The target was the circadian clock protein KaiB from Mucilaginibacter conchicola.

Target sequence: MSDWEQQAEDETFDLRLFVAGTSPVSIRAINNLKSILDEYSSGQYNLEIIDAHQQPTLARDENITALPMLIKKAPNPKRLLVGDMSDRSKVLRGLGINQ

Starting minibinder sequence: PPSLDEILDKMYDNAKAKGYPPVENMSKEEFKKKFKEQLSKFDGEVDFFGVDGVDPLIVLERQ

Predicted complex (target, then binder):
């Protein structure tokens, strides 16, 4: 398998979602985001879910000031999405999907 | 679309309504200033979604 010429087909999102433990808003954000990604990304995404209560140093290093917070690290441009991801249209726009 | 100030006003009000007290009895103005300063450090674009689903939380300093 060739790994070096995939950018035309490779829309793999590199995503990091910071949440506050198992709070209701955190659970909604996880579920909403996964639902959107499964529907529109065809499973081509890397999603890391980070509990800011268990890894506060990592949340501080990323300048997390509110939760939930989704950071799209790739593909460019980088995006910072704040909230429970309940507005599907805004999440898709922020990720650059369905333009 | 709502301005950043309108979004932050609602975030503070929602947190208070949900029983998340502002850290150290932070005023709305102080909360908004700290939030804006933190966001300005991000080297990309910032989007806000569902302000009803955002809890203001300042990550505690490591001891």
């Amino acid at each position: 398998m060739s790994d070096w010429e995939q950018q035309a087909e490779d829309e793999t999102f590199d995503l990091r979602l910071f949440v506050a433990g198992t709070s209701p808003v955190s659970i909604r954000a996880i579920n909403n985001l996964k639902s959107i990604l499964d529907e529109y990304s065809s499973g081509q995404y890397n999603l890391e879910i980070i509990d800011a209560h268990q890894q506060p140093t990592l949340a501080r290093d990323e300048n997390i000031t509110a939760l939930p917070m989704l950071i799209k690290k790739a593909p460019n441009p980088k995006r910072l999405l704040v909230g429970d991801m309940s507005d599907r249209s805004k999440v898709l726009r922020g990720l650059g999907i369905n333009q | 679309p709502p301005s950043l100030d309108e979004i932050l006003d609602k975030m503070y009000d929602n947190a208070k309504a949900k029983g998340y007290p502002p850290v150290e009895n932070m005023s709305k103005e102080e909360f908004k200033k700290k939030f804006k300063e933190q966001l300005s450090k991000f080297d990309g674009e910032v989007d806000f979604f569902g302000v009803d689903g955002v809890d203001p939380l300042i990550v505690l300093e490591r001891q």

Every structure described here, and every gain, loss or lack of effect, was computed rather than measured.

The first step combined the binder replacements D43I and V59L, both in loops, with E45L in the strand. The starting design had no reliable placement on KaiB, so the old residues had no assignable contacts. The variant ranked lower and was dropped. Its placement was also uncertain, leaving the decline unexplained.

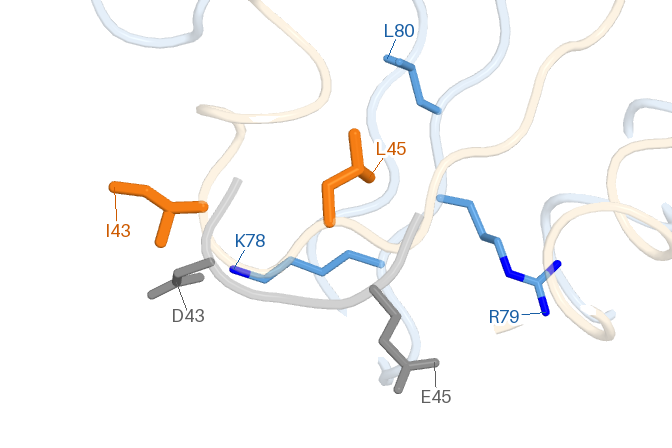
E45L and D43I near target K78, R79 and L80, with the old binder laid onto the new pose, old side chains gray, new ones orange and target residues blue. Only one of the repeated predictions is pictured each time, with dashes for its possible hydrogen bonds; only those that persist from model to model count as bonds in the text.

K18E reversed a charge in the binder's first helix, again at a position without known partners. Predicted binding was essentially unchanged, and the starting design remained the incumbent. No dependable binding mode emerged.

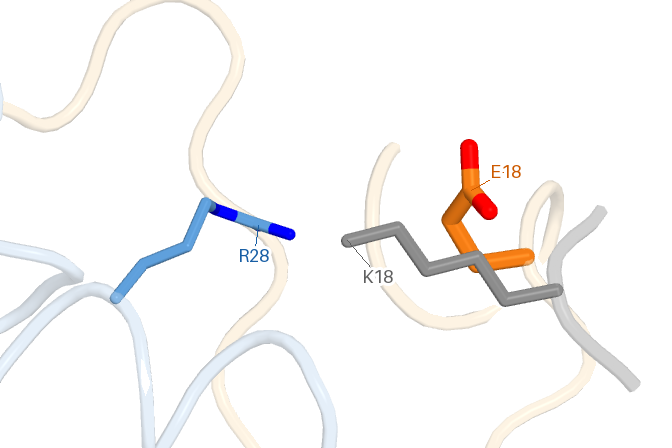
K18E with target R28.

The next step joined Q38Y in the third helix to the loop replacements V59F and R62E, all at sites with undefined contacts. The set was predicted to be tolerated but was not retained. The binder's position remained too uncertain to interpret.

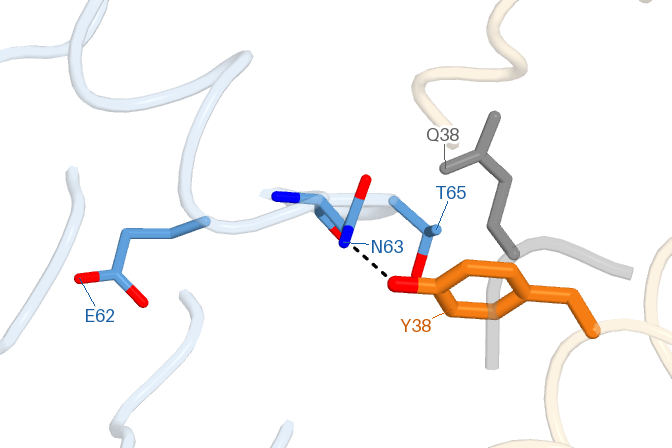
Q38Y with target E62, N63 and T65.

G50N added a side chain just beyond the strand, where glycine had no established partners. This design ranked higher and became the incumbent. The binder now had a credible placement, with N50 grazing target G83, D84 and S86. Asparagine may have suited this polar patch or restrained a flexible backbone.

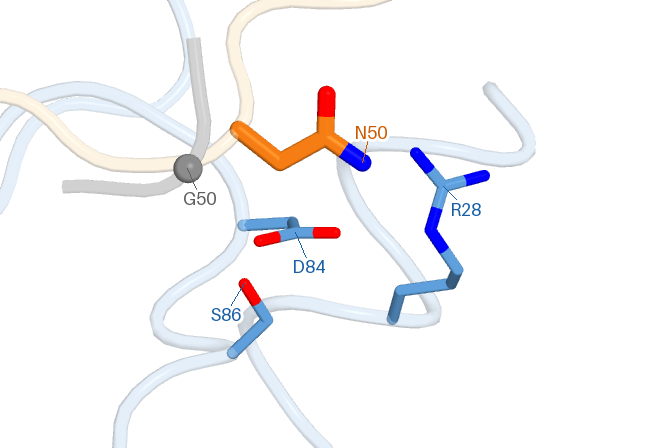
G50N with target R28, D84 and S86.

F42H altered a loop residue that lay against target K78, R79 and L80. Predicted affinity increased, and the replacement was kept. Histidine touched the same residues, but contacts shifted elsewhere: binder F35 moved from target A66 to V82, and binder Q38 gained hydrogen bonds to target T65. Binder E45 lost a backbone hydrogen bond to target K78, and binder D47 a salt bridge to target R79. The smaller, more polar ring perhaps let the third helix settle better.

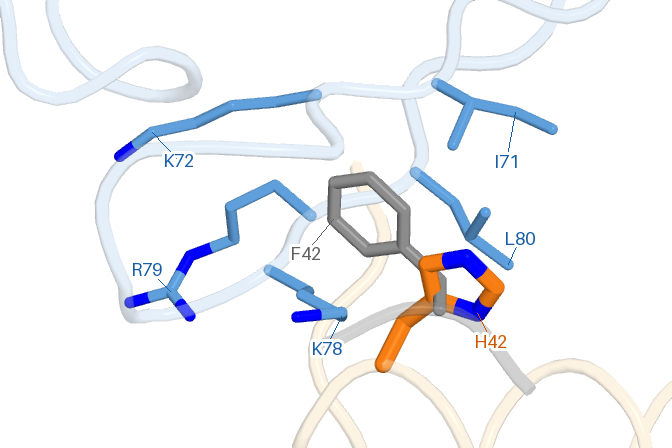
F42H with target I71, K72, K78, R79 and L80, the old binder laid onto the new pose.

F49L replaced a strand phenylalanine that nestled among target L81, G83, M85, D87, K90 and V91 and paired its backbone with target V82 and D84. The calculation disfavored it, so F49 stayed. Leucine retained only the packing against L81 and K90 and the bond to V82, suggesting that it was too small to fill the site.

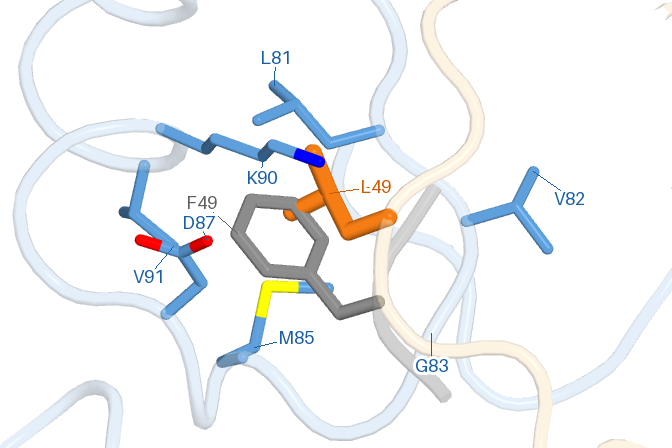
F49L with target L81, V82, G83, M85, D87, K90 and V91.

In G53E, a loop glycine that only brushed target V25 became glutamate. The design ranked about level with the incumbent and was set aside. Glutamate rested against V25 and formed a salt bridge with target R28, but it also approached target D84, whose like charge may have cancelled the benefit.

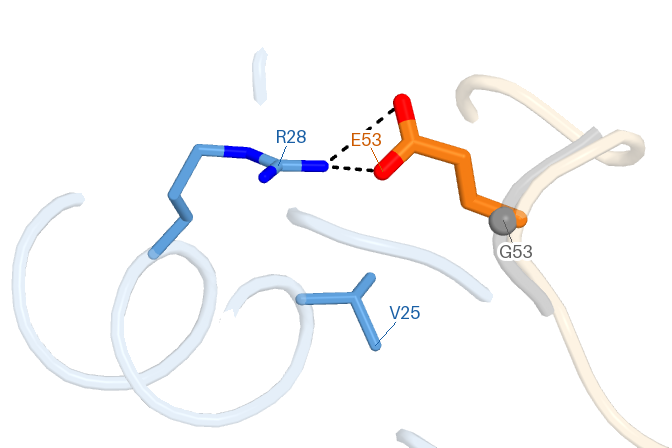
G53E with target V25 and R28.

K34R in the third helix was tried together with the loop replacements L57Y and V59P. Binder K34 had scarcely reached target T65, L57 had both packed and paired backbones with it, and V59 had no persistent partner. Predicted binding was greatly improved, and all three entered the incumbent. R34 now leaned on T65, while Y57 kept the backbone bond and spread across target A52, H53, A59, I64, T65 and L67. P59 made no lasting contact. The broad aromatic packing offered the likeliest explanation, although no variant separated the three contributions.

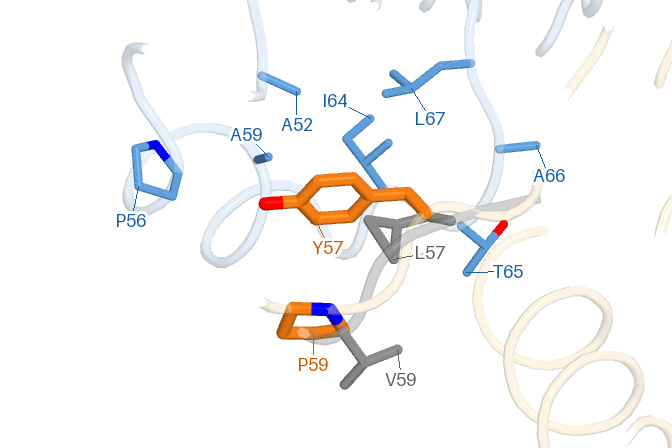
L57Y and V59P with target A52, P56, A59, I64, T65, A66 and L67.

I58N made a neighboring loop residue polar, where isoleucine had no regular contact with KaiB. Predicted affinity decreased, and I58 was retained. Asparagine found no partner either, although binder Y57 added contacts with target A52 and A66, and binder P59 met target R60. These gains did not explain the decline.

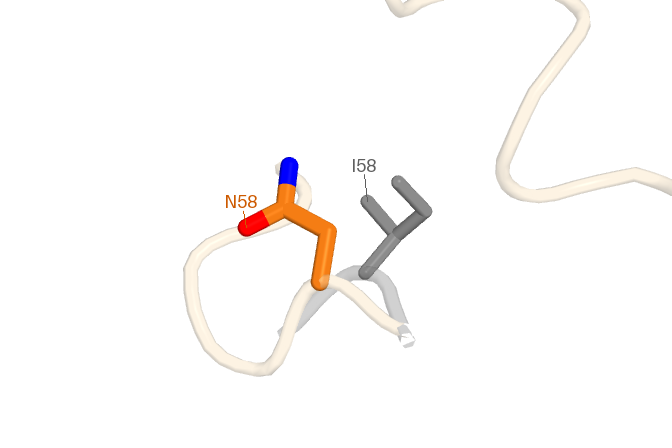
I58N, with no target residue near enough to be drawn.

D47F changed a strand residue that touched target K90 and formed backbone hydrogen bonds with target L80 and V82. The calculation was indifferent, and the incumbent stood. Phenylalanine preserved these interactions and also reached target L81 and G94. Backbone pairing apparently mattered more here than extra nonpolar surface.

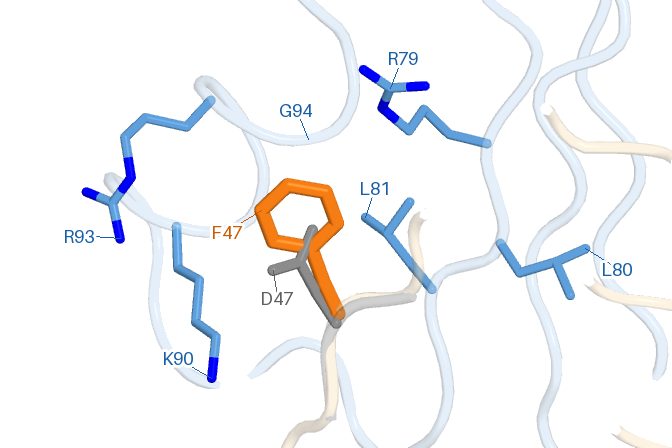
D47F with target R79, L80, L81, K90, R93 and G94.

H42F restored the original loop residue where histidine lay against target K78, R79 and L80. The reversion ranked far lower and was discarded. Phenylalanine had the same neighbors, but binder F35 lost its contact with target V82. This mirrored the earlier exchange and suggested that histidine acted indirectly, through the seating of the third helix.

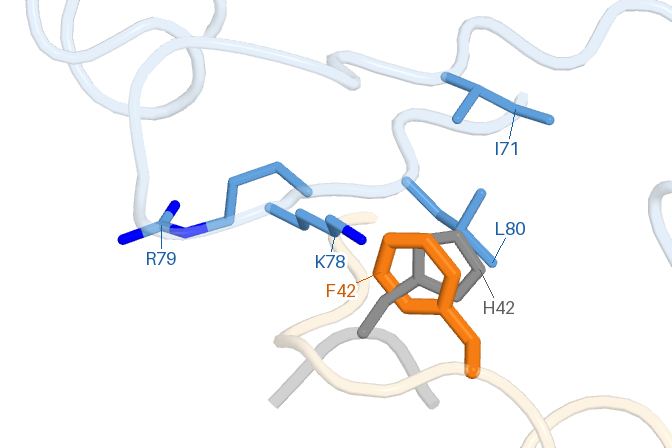
H42F with target I71, K78, R79 and L80.

D55S removed a charge from a loop residue whose backbone was hydrogen-bonded to that of target L67. Predicted binding was about the same, and the replacement was not adopted. Serine kept the bond, as expected for an interaction that did not involve the side chain.

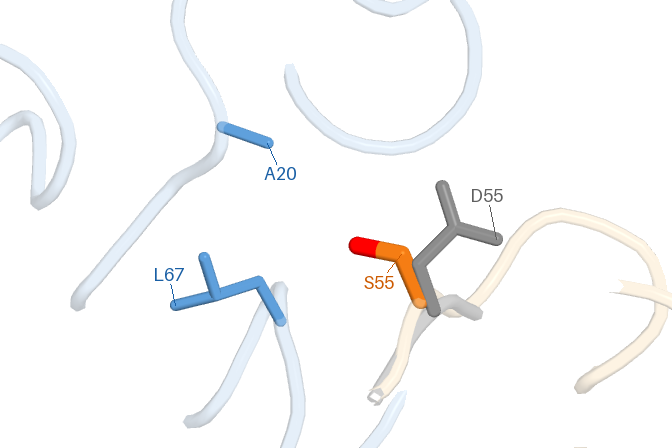
D55S with target A20 and L67.

F35Y added a hydroxyl to a ring in the third helix that rested on target T65 and V82. It was predicted to be severely damaging, and F35 remained. Tyrosine hydrogen-bonded to T65 but left V82, while binder Q38 lost its hydrogen bonds to target N63 and T65. The hydroxyl probably competed with Q38 and displaced the helix, and new contacts from binder L39, K41 and H42 evidently did not compensate.

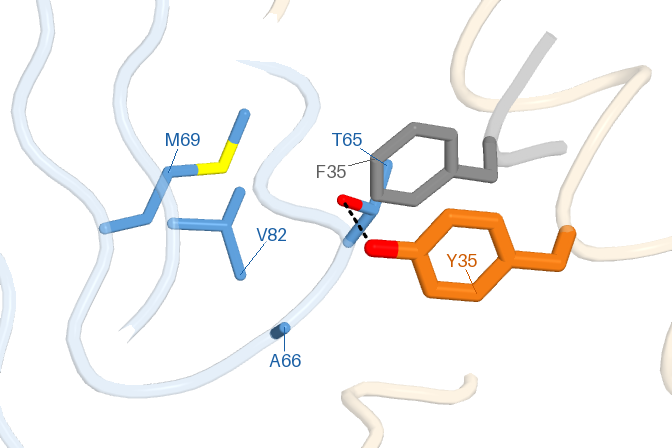
F35Y with target T65, A66, M69 and V82.

D43F replaced a loop aspartate that was hydrogen-bonded to the backbone of target K78. Predicted binding was reduced, so the aspartate stayed. Phenylalanine only skimmed target K78 and R79, apparently giving up a directional bond for very little packing.

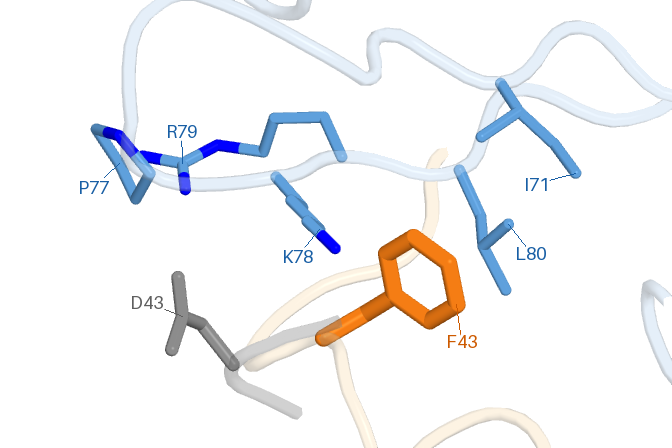
D43F with target I71, P77, K78, R79 and L80.

D47P put proline into the strand, where aspartate paired with target L80 and V82 and touched target K90. The calculation strongly disfavored this step, and it was not kept. Proline contacted target L81 and held the bond to V82, but, having no amide hydrogen, lost the one to L80. Binder F35 also slipped off V82, and binder Q38 lost its bonds to the target backbone. Unlike phenylalanine at this position, proline broke the strand pairing, the probable source of the penalty.

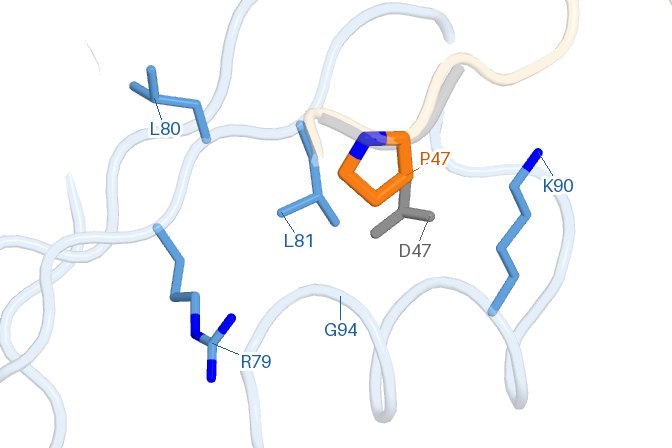
D47P with target R79, L80, L81, K90 and G94.

E61A shortened a loop glutamate that formed a salt bridge with target R60. The variant ranked lower, leaving the incumbent in place. Alanine had no stable contact with the target, which implied that the ion pair had been useful.

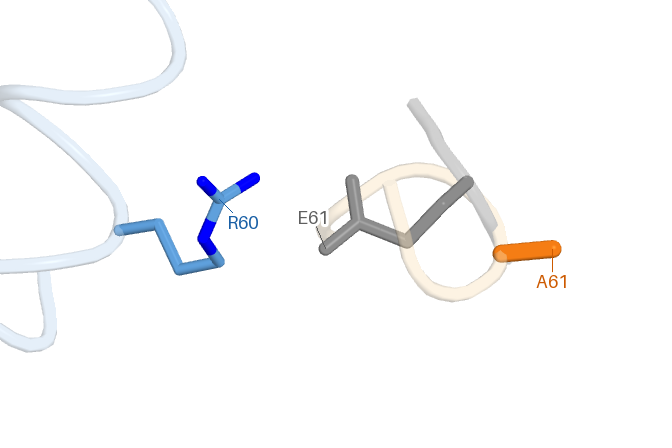
E61A with target R60.

F49Y added a hydroxyl to the strand ring lodged among target L81, G83, M85, D87, K90 and V91. Predicted affinity decreased sharply, and phenylalanine was retained. Tyrosine still touched L81, K90 and V91 but lost the remaining packing and the backbone bond to target D84. As with leucine, binder F35 and Q38 also lost contacts. The site seemed to have no room or polar partner for the hydroxyl.

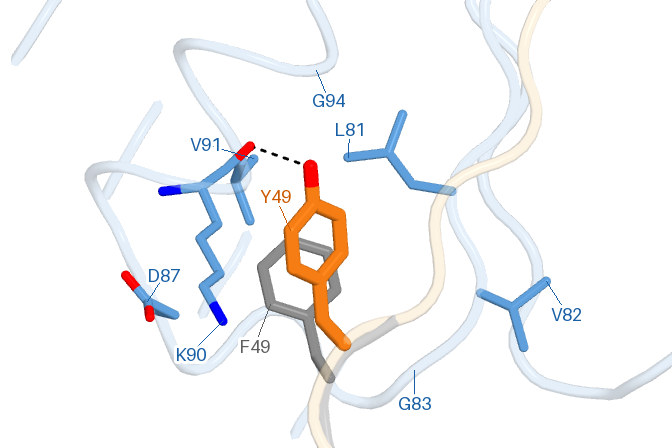
F49Y with target L81, V82, G83, D87, K90, V91 and G94.

The best design overall carried K34R, F42H, G50N, L57Y and V59P. It ranked far higher than the start and had a confidently predicted interface.

Final sequence: PPSLDEILDKMYDNAKAKGYPPVENMSKEEFKKRFKEQLSKHDGEVDFFNVDGVDPYIPLERQ

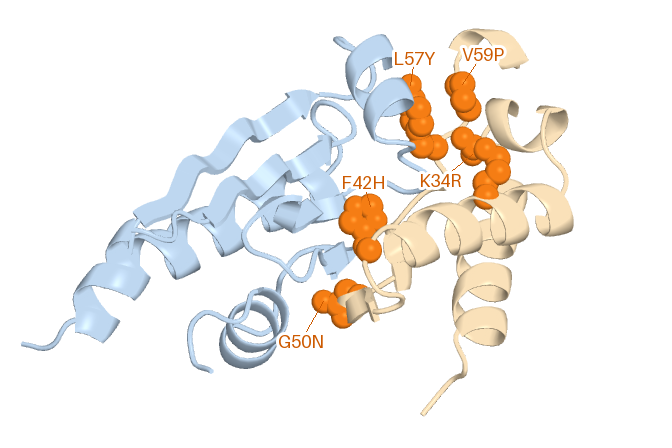
The whole final complex, with the target pale blue, the binder pale orange and side chains that differ from the start as orange spheres.

Against KaiB, the predictions favored a binder strand whose backbone paired with target L80, V82 and D84. Binder position 47 accepted aspartate or phenylalanine but not proline, whereas position 49 called for phenylalanine over leucine or tyrosine. Asparagine was preferred to glycine at position 50, and in the final model it hydrogen-bonded to target D84 and S86.

Beside the strand, the favored binder had phenylalanine at 35 spanning target T65 and V82, glutamine at 38 bonding to target N63 and T65, and histidine rather than phenylalanine at 42. Tyrosine at 57 covered the patch around target A52 and I64, though its benefit was seen only together with binder R34 and P59. Acidic side chains were favored at 43, facing the backbone of target K78, and at 61, facing target R60. The calculations argued against removing those polar anchors, interrupting the strand pairing, or adding a hydroxyl to the rings at 35 and 49.